Interviewer: The target is a DUF503 domain-containing protein from a Deltaproteobacteria bacterium.

Target sequence: MKENKMVVGVLKIELRLAQVHSLKEKRGQVKRMLNSIRSTYHVSAAEVSNNDLWQDAVLGITVVGNETAFVNSCLDQILNYVEDLDCGELVGQQMEIIHL

Starting minibinder sequence: GLEDMDIPPGPGVVKLIRAPKNKRAKNVAGEVEPVTDIQIVLSKGKKHLRANVWYLTEDGRLLMHRTILTRAQFDAMLEMDAEEILDALEAMQ

Backbone model:
Amino acid sequence: MKENKMVVGVLKIELRLAQVHSLKEKRGQVKRMLNSIRSTYHVSAAEVSNNDLWQDAVLGITVVGNETAFVNSCLDQILNYVEDLDCGELVGQQMEIIHL
Amino acid sequence: GLEDMDIPPGPGVVKLIRAPKNKRAKNVAGEVEPVTDIQIVLSKGKKHLRANVWYLTEDGRLLMHRTILTRAQFDAMLEMDAEEILDALEAMQ
């Protein structure tokens, strides 16, 4: 007998934005990236640290589903998307999957 | 146990191990905590070669850390067991 299947995925991504030379420029690039992630993958996403640094950003992403495979696939696709971006370098990441 | 690491199948070489004594891994909050089981997936992505290291925490959460590998590192790790890969990844720090 299966009961609750609430699965939450959390992804934290650390970025270096070496080509950015102002806080305004940084915030614009991060905003476009977050909007793309939210609209493409239908997840919650935000900048969660280093908000006032020009060349560093930490993004937090969460997704809810009812299967580990779905949650992992979603976060893995987001991670792959970020790895392939030209506008920033992925310098760290952590992913966590939680069964509730 | 290892069956609790219900990680989706994908193209890649999988290596499994009971975690060495006192092995710890960093969670999303940045805190280091004990882990019981480790699964390493070596895979080829569109532009990158990768080691995804999955950790099972004592309370049943899954943690994953990804390392981007050079071709030489990837080819070498295909011939290693899980303990050797973990040592190699730590040495890259």

All structures and binding outcomes here are computed predictions, not measurements.

The first step makes Asn22Lys and Val28Ile in the binder's loops. What happens?

Designer: Asn22 has no steady target contact, while Val28 rests against the target's Val10, Gln94, Met95 and Glu96. The pair ranks better and becomes the working design. Ile28 keeps those contacts and also packs against target Leu11 and Lys12, and binder Arg66 gains a backbone hydrogen bond to target Gln93. The extra methyl group may fill this patch more fully, though Lys22 could contribute.

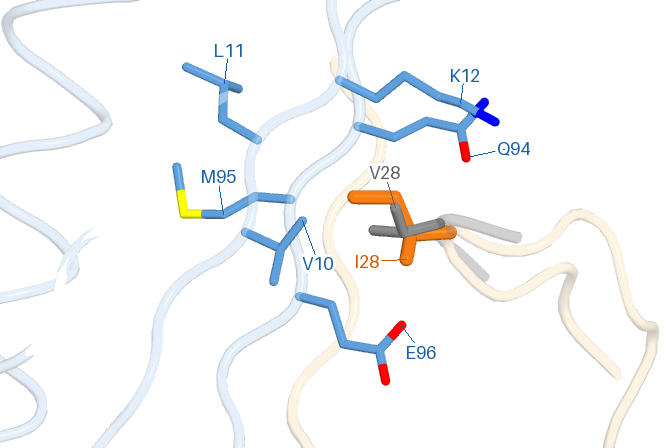
Val28Ile, with the old side chain gray, the new one orange, and target Val10 to Lys12 and Gln94 to Glu96 blue. The close-ups each come from a single predicted structure, whose polar contacts are dashed; the text counts only contacts that most of the models share.

Interviewer: Next come Asn27Arg and Ile28Val, at and beside that patch. Asn27 grazes target Gln94 and Glu96.

Designer: Predicted affinity decreases sharply. Arg27 finds no steady partner, and Val28 only brushes target Gln94. The loop seems to lose its hold, hydrogen bonds included.

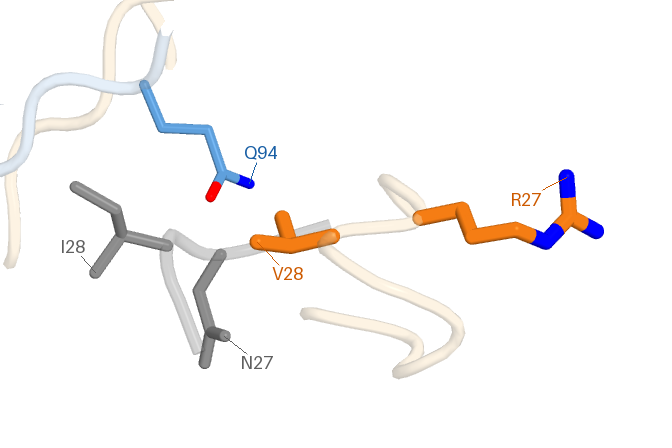
Ile28Val and Asn27Arg near target Gln94, with the old binder laid onto the new pose.

Interviewer: What if Ile28Val comes with Gly1Ser, at a terminus with no target contact?

Designer: That ranks worse. Ser1 stays free, and Val28 keeps its backbone hydrogen bonds but no longer packs against target Leu11 and Lys12, which may explain the drop.

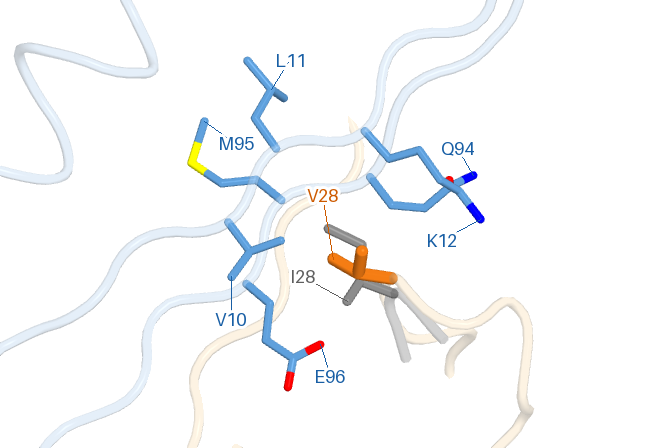
Ile28Val beside target Val10, Leu11, Lys12 and Glu96.

Interviewer: And Pro8Ala with Asn27Met? Pro8, in a loop, lies against target Ala69.

Designer: The design is predicted to bind much worse. Ala8 only grazes target Asn72, Met27 has no lasting contact, and binder Ile28 loses its hydrogen bond to target Lys12. Proline's rigid ring may help shape its loop, but either mutation could be responsible.

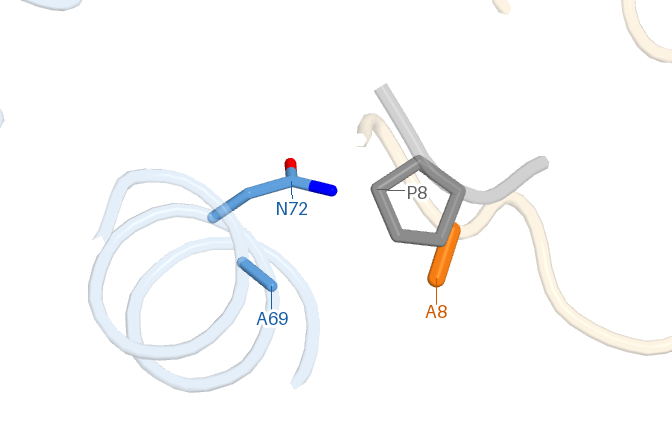
Pro8Ala near target Ala69 and Asn72.

Interviewer: Arg61Phe and Arg66His fall on the binder strand that pairs with the target. What do those arginines do?

Designer: Arg61 forms a salt bridge with target Glu96 and touches Ile98. Arg66 bridges to target Asp76 and Glu83, hydrogen-bonds to Asn80, and lies against Leu79 and Gln93. Replacing both ranks far worse. The pose shifts, Phe61 meets target Thr68, Ile97 and His99, and His66 hydrogen-bonds to target Glu83. Losing the salt bridges to this acidic surface is the likely cost.

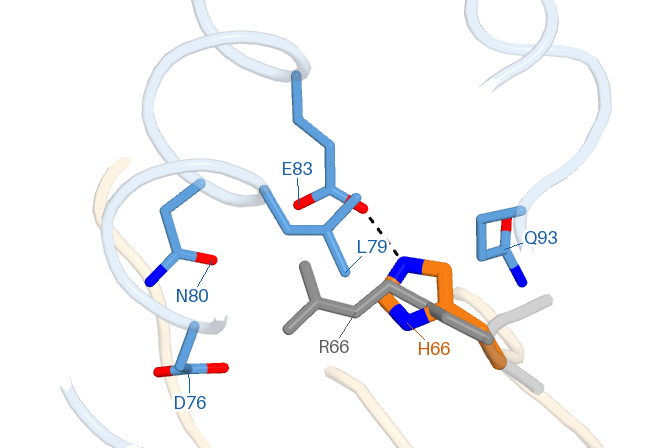
Arg66His among target Asp76, Leu79, Asn80, Glu83 and Gln93.

Interviewer: On the same strand, what about Met64Val and Ile68Leu? Met64 packs against target Met95, and Ile68 against target Glu83.

Designer: Predicted affinity decreases greatly. Val64 retains the packing and backbone pairing, but Leu68 loses its contact, and binder Ile28 comes away from target Met95. The fit may loosen, although the contacts hardly explain so large a fall.

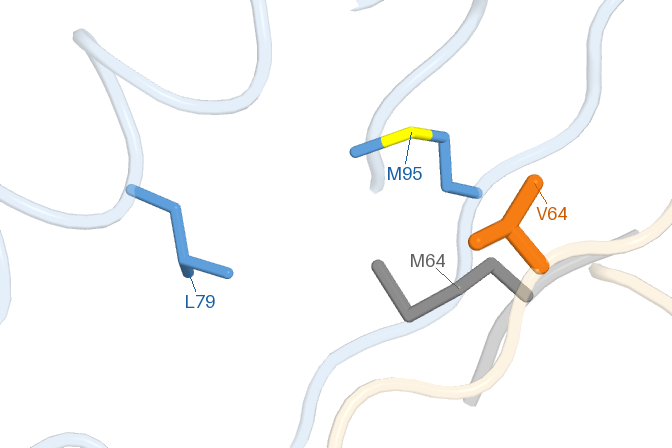
Met64Val beside target Leu79 and Met95.

Interviewer: How do Ile28Tyr and His65Ser fare? Both original residues touch target Gln94.

Designer: They rank far worse. Tyr28 packs only against target Val10 and Glu96, and Ser65 just skims target Gln93. The aromatic ring may be too bulky for the patch, and serine too short to replace histidine.

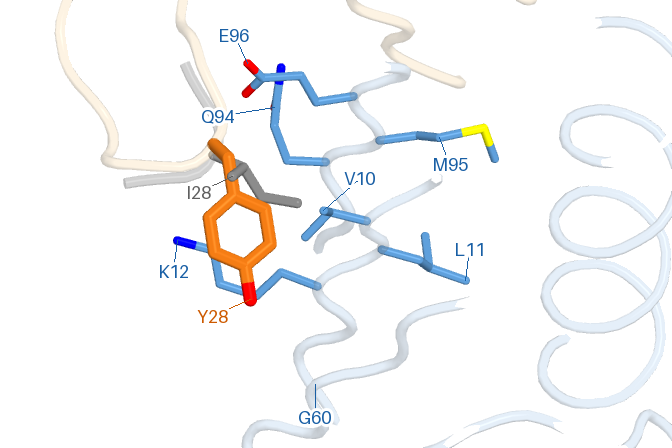
Ile28Tyr near target Val10, Lys12, Gln94 and Glu96.

Interviewer: Now Pro8Glu and Arg66Lys, changing the residues that meet target Ala69 and the Asp76 and Glu83 pair.

Designer: This is predicted to bind far worse. Glu8 hardly reaches target Asn72. Lys66 keeps the salt bridge to target Glu83 but loses Asp76 and Asn80. Charge alone may not replace arginine's broad, hydrogen-bonding tip, though the proline is lost too.

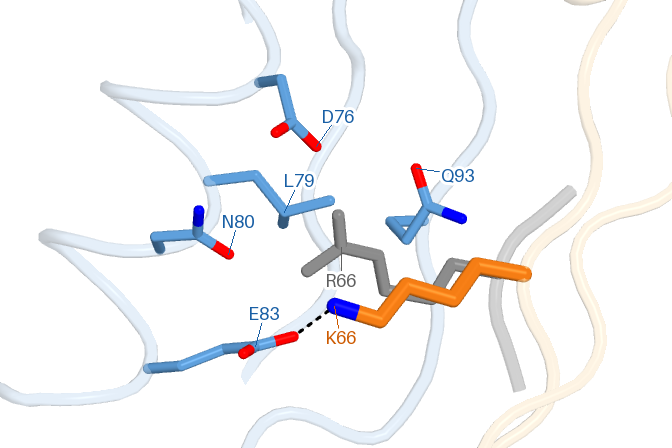
Arg66Lys with target Asp76, Asn80 and Glu83.

Interviewer: What about Ile7Leu, Leu16Ala, Ile28Val and His65Phe together?

Designer: Ile7, in a loop, grazes target Asn72, Leu16 is outside the interface, and Ile28 and His65 share target Gln94. The combination ranks worse. Leu7 and Phe65 keep similar contacts, while Val28 loses target Leu11 and Met95. That thinner packing is one plausible cause.

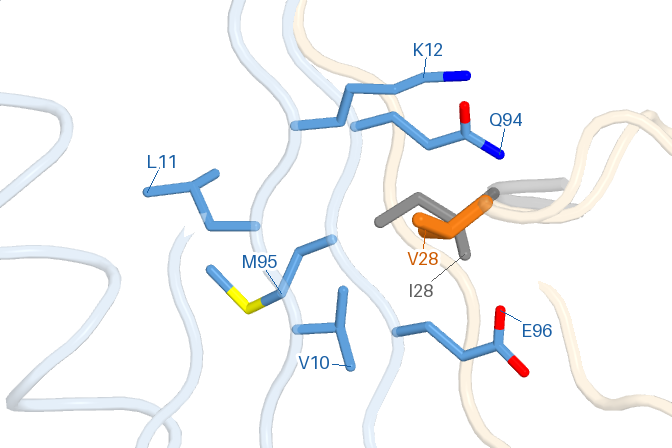
Ile28Val with target Val10, Leu11, Gln94 and Met95.

Interviewer: Next are Met64Phe, opposite target Met95, and Arg66Trp, at the salt bridges to the target's helix.

Designer: There is a large decrease in predicted affinity. Phe64 holds the same contacts. Trp66 lies against target Glu83, Leu90 and Gln93, and binder Trp54 loses target Met95 and Ile97. A neutral ring probably cannot make up for the salt bridges, and the added bulk may disturb its neighbors.

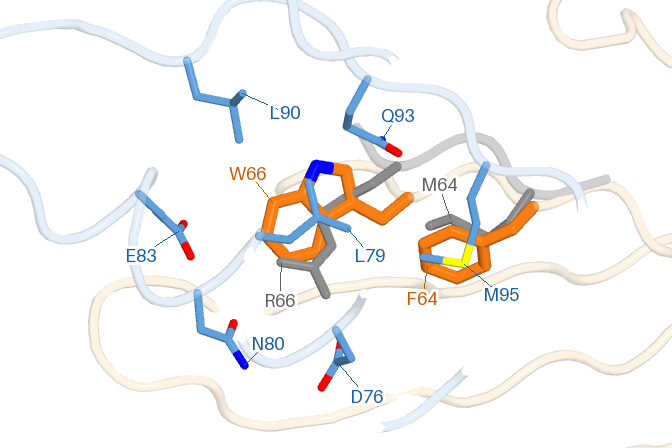
Arg66Trp and Met64Phe near target Asp76, Glu83, Leu90, Gln93 and Met95.

Interviewer: Suppose Ile28Val, on the patch around target Val10, is paired with Leu2Ala, which lies off the interface.

Designer: The pair ranks worse. Ala2 makes no steady contact, and Val28 gives up packing against target Leu11 and Lys12, again suggesting that isoleucine's extra reach helps.

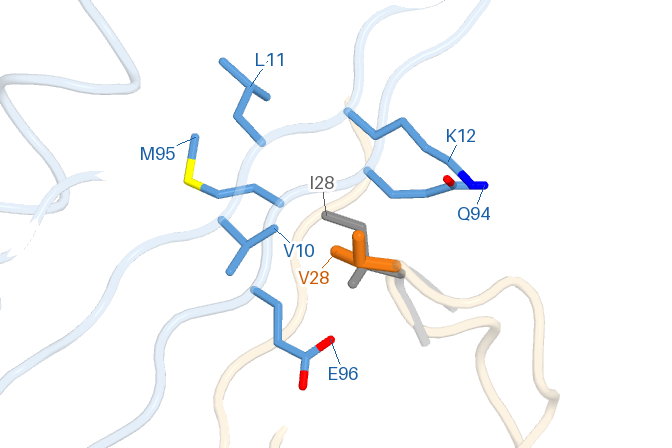
Ile28Val against target Val10, Leu11, Lys12 and Met95.

Interviewer: Then Ile7Leu, Pro11Glu, Lys22Pro and Met92Leu? Of these, only Ile7 reaches the target, lightly, at Asn72.

Designer: Predicted affinity is about unchanged, so the working design stays that of the first step. Leu7 settles against target Asn72, while binder Trp54 loses target Met95. The other new residues remain out of contact, which may be why they are tolerated.

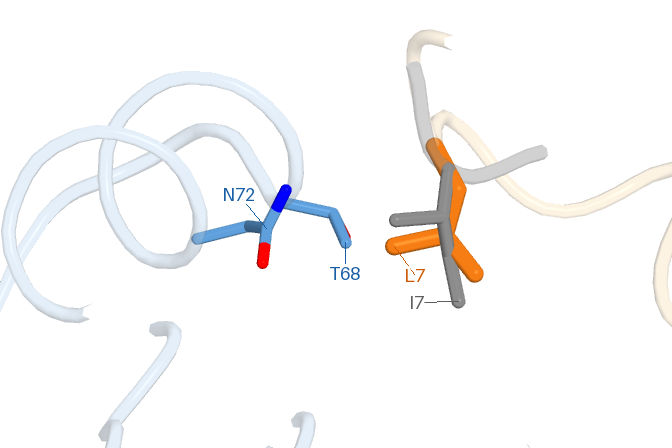
Ile7Leu near target Thr68 and Asn72.

Interviewer: What follows from Pro8Ile and Arg61Tyr? The proline touches target Ala69, and the arginine target Glu96 and Ile98.

Designer: They are predicted to bind much worse. Ile8 makes only glancing contacts. Tyr61 still touches target Ile98 but cannot form the salt bridge, and binder Ile28 loses part of its hold. Both lost charge and lost loop rigidity could matter.

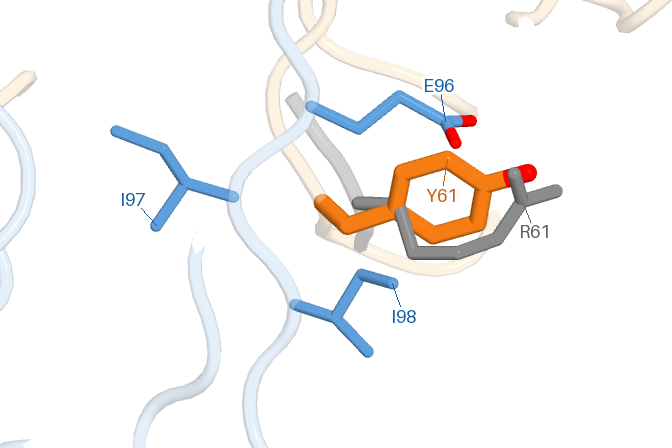
Arg61Tyr beside target Glu96, Ile97 and Ile98.

Interviewer: And Leu62Asp with Leu63Arg? These leucines on the pairing strand rest on target Ile97 and Glu96, respectively.

Designer: The result ranks far worse. Arg63 gains a salt bridge to target Glu96, but Asp62 keeps only its backbone bond to target Ile97. Placing a charge beside that hydrophobic residue probably costs more than the new bridge returns.

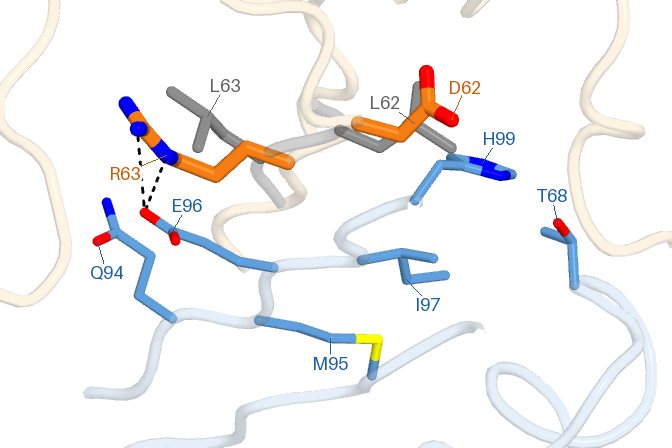
Leu62Asp and Leu63Arg along target Gln94, Met95, Glu96 and Ile97.

Interviewer: Consider Ile7Leu, Ile28Leu, His65Gln and Ile68Arg. The old residues meet the target at Asn72, the Val10 patch, Gln94 and Glu83, in that order.

Designer: Predicted affinity decreases. Leu7 packs against target Asn72, but Gln65 and Arg68 make only faint contacts. Leu28 loses target Leu11, Met95 and the hydrogen bond to Lys12. Since leucine matches isoleucine in size, the position of the branch may matter.

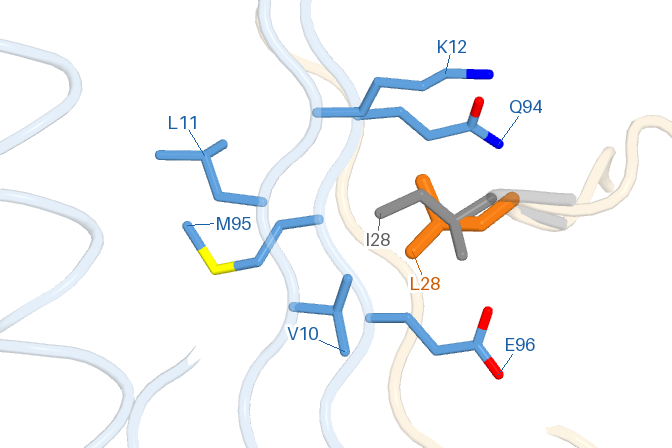
Ile28Leu with target Val10, Leu11, Lys12 and Met95.

Interviewer: What about Pro8Ala, Asn27His, Lys46Ala and Arg66Gln?

Designer: Lys46, in a loop, touches target Asp84. The others meet target Ala69, the edge of Gln94 and Glu96, and the acidic helix face. This step ranks far worse. No reliable pose emerges, so the new contacts are unknown, though removing Arg66's charge is a plausible contributor.

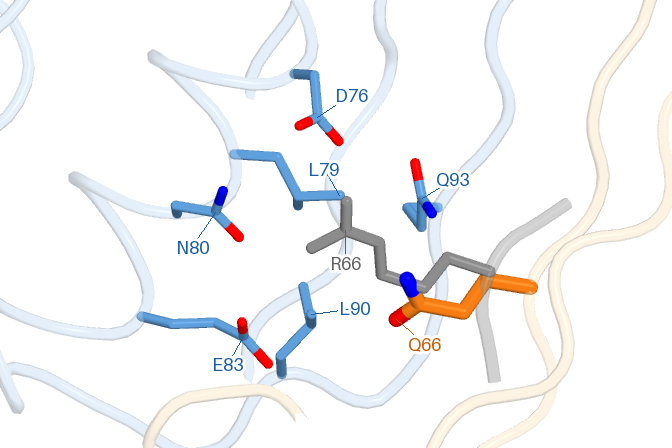
Arg66Gln with target Asp76, Leu79, Asn80 and Glu83.

Interviewer: Val41Arg is in a binder strand and Ala91Glu in a helix. Neither original residue has a steady target contact.

Designer: The design is predicted to bind worse. Neither new residue engages the target, and binder Ile68 slips off target Glu83. The contacts offer no clear explanation, though the new charges might affect the binder's own fold.

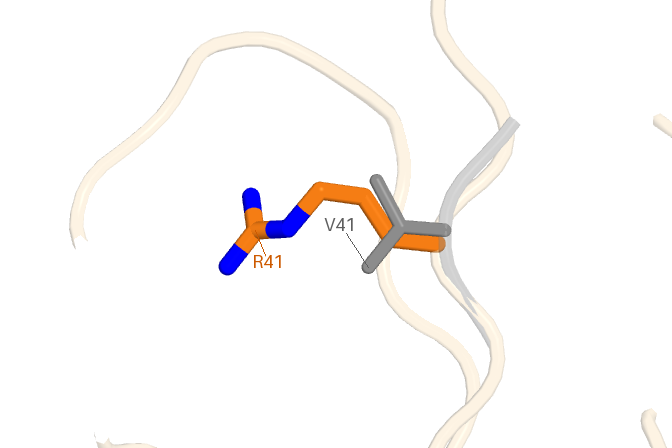
Val41Arg, with no target residue close enough to draw.

Interviewer: How about Leu16Val, Ile28Val, Ala72Glu and Asp75Glu? Only Ile28 touches the target, around Val10.

Designer: They rank about the same, and the working design is retained. Val28 again loses packing against target Leu11 and Lys12, and the others make no contact. They may compensate indirectly, but the contacts do not show how.

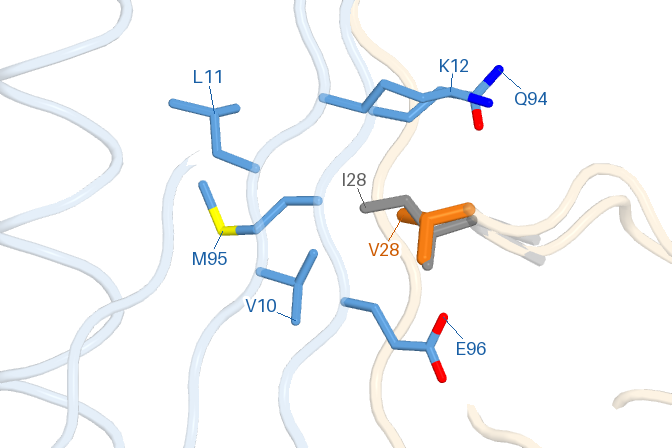
Ile28Val near target Leu11, Lys12, Gln94 and Glu96.

Interviewer: And Val13Ala, Pro20Lys, Ile68Gln and Asp75Glu? Here only Ile68 touches the target, at Glu83.

Designer: Predicted affinity increases, and this becomes the working design. Gln68 hydrogen-bonds to target Glu83, and binder His48 gains a bond to that residue's backbone. An amide plausibly suits an acidic neighbor better than a hydrocarbon does, but the other mutations, though out of contact, may share the credit.

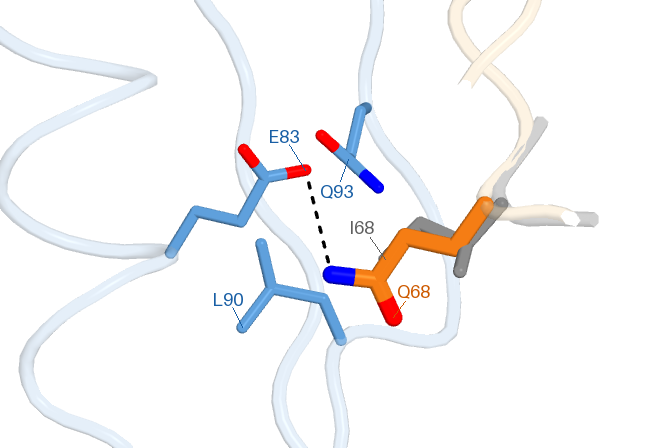
Ile68Gln beside target Glu83, Leu90 and Gln93.

Interviewer: Which design is best overall?

Designer: That one, which ranks far better than the start. It carries Asn22Lys and Val28Ile, plus Val13Ala, Pro20Lys, Ile68Gln and Asp75Glu.

Final sequence: GLEDMDIPPGPGAVKLIRAKKKKRAKNIAGEVEPVTDIQIVLSKGKKHLRANVWYLTEDGRLLMHRTQLTRAQFEAMLEMDAEEILDALEAMQ

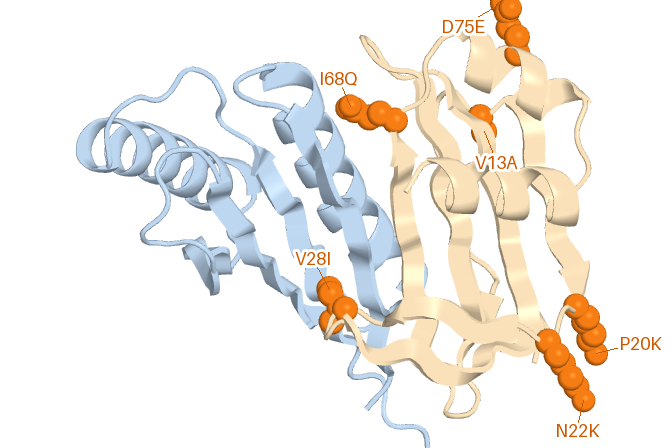
The whole final complex, with the target pale blue, the binder pale orange, and side chains that differ from the start as orange spheres.

Interviewer: So what does this target want from a binder?

Designer: The predictions favor a strand whose backbone pairs with the target's, joining binder Leu62, Met64 and Arg66 to target Ile97, Met95 and Gln93. Hydrophobic side chains at binder Trp54, Leu62 and Met64 cover target Met95 and Ile97.

Around that core, they favor positive charges and hydrogen-bond donors facing the target's acids: Arg66 for target Asp76 and Glu83, Arg61 for target Glu96, and Arg50 and Gln68 for target Glu83. Binder Lys47 and His48 extend this network toward target Asp84 and Asp86. At binder position 28, isoleucine gives the fullest modelled packing, with valine keeping pace in only one combination.

They disfavor replacing binder Arg61, Arg66 or Pro8, putting a charge at position 62, or placing tyrosine at 28. Because mutations always come in groups here, each of these preferences is an inference. The most consistent is to keep Arg66, since every design without it ranks far worse.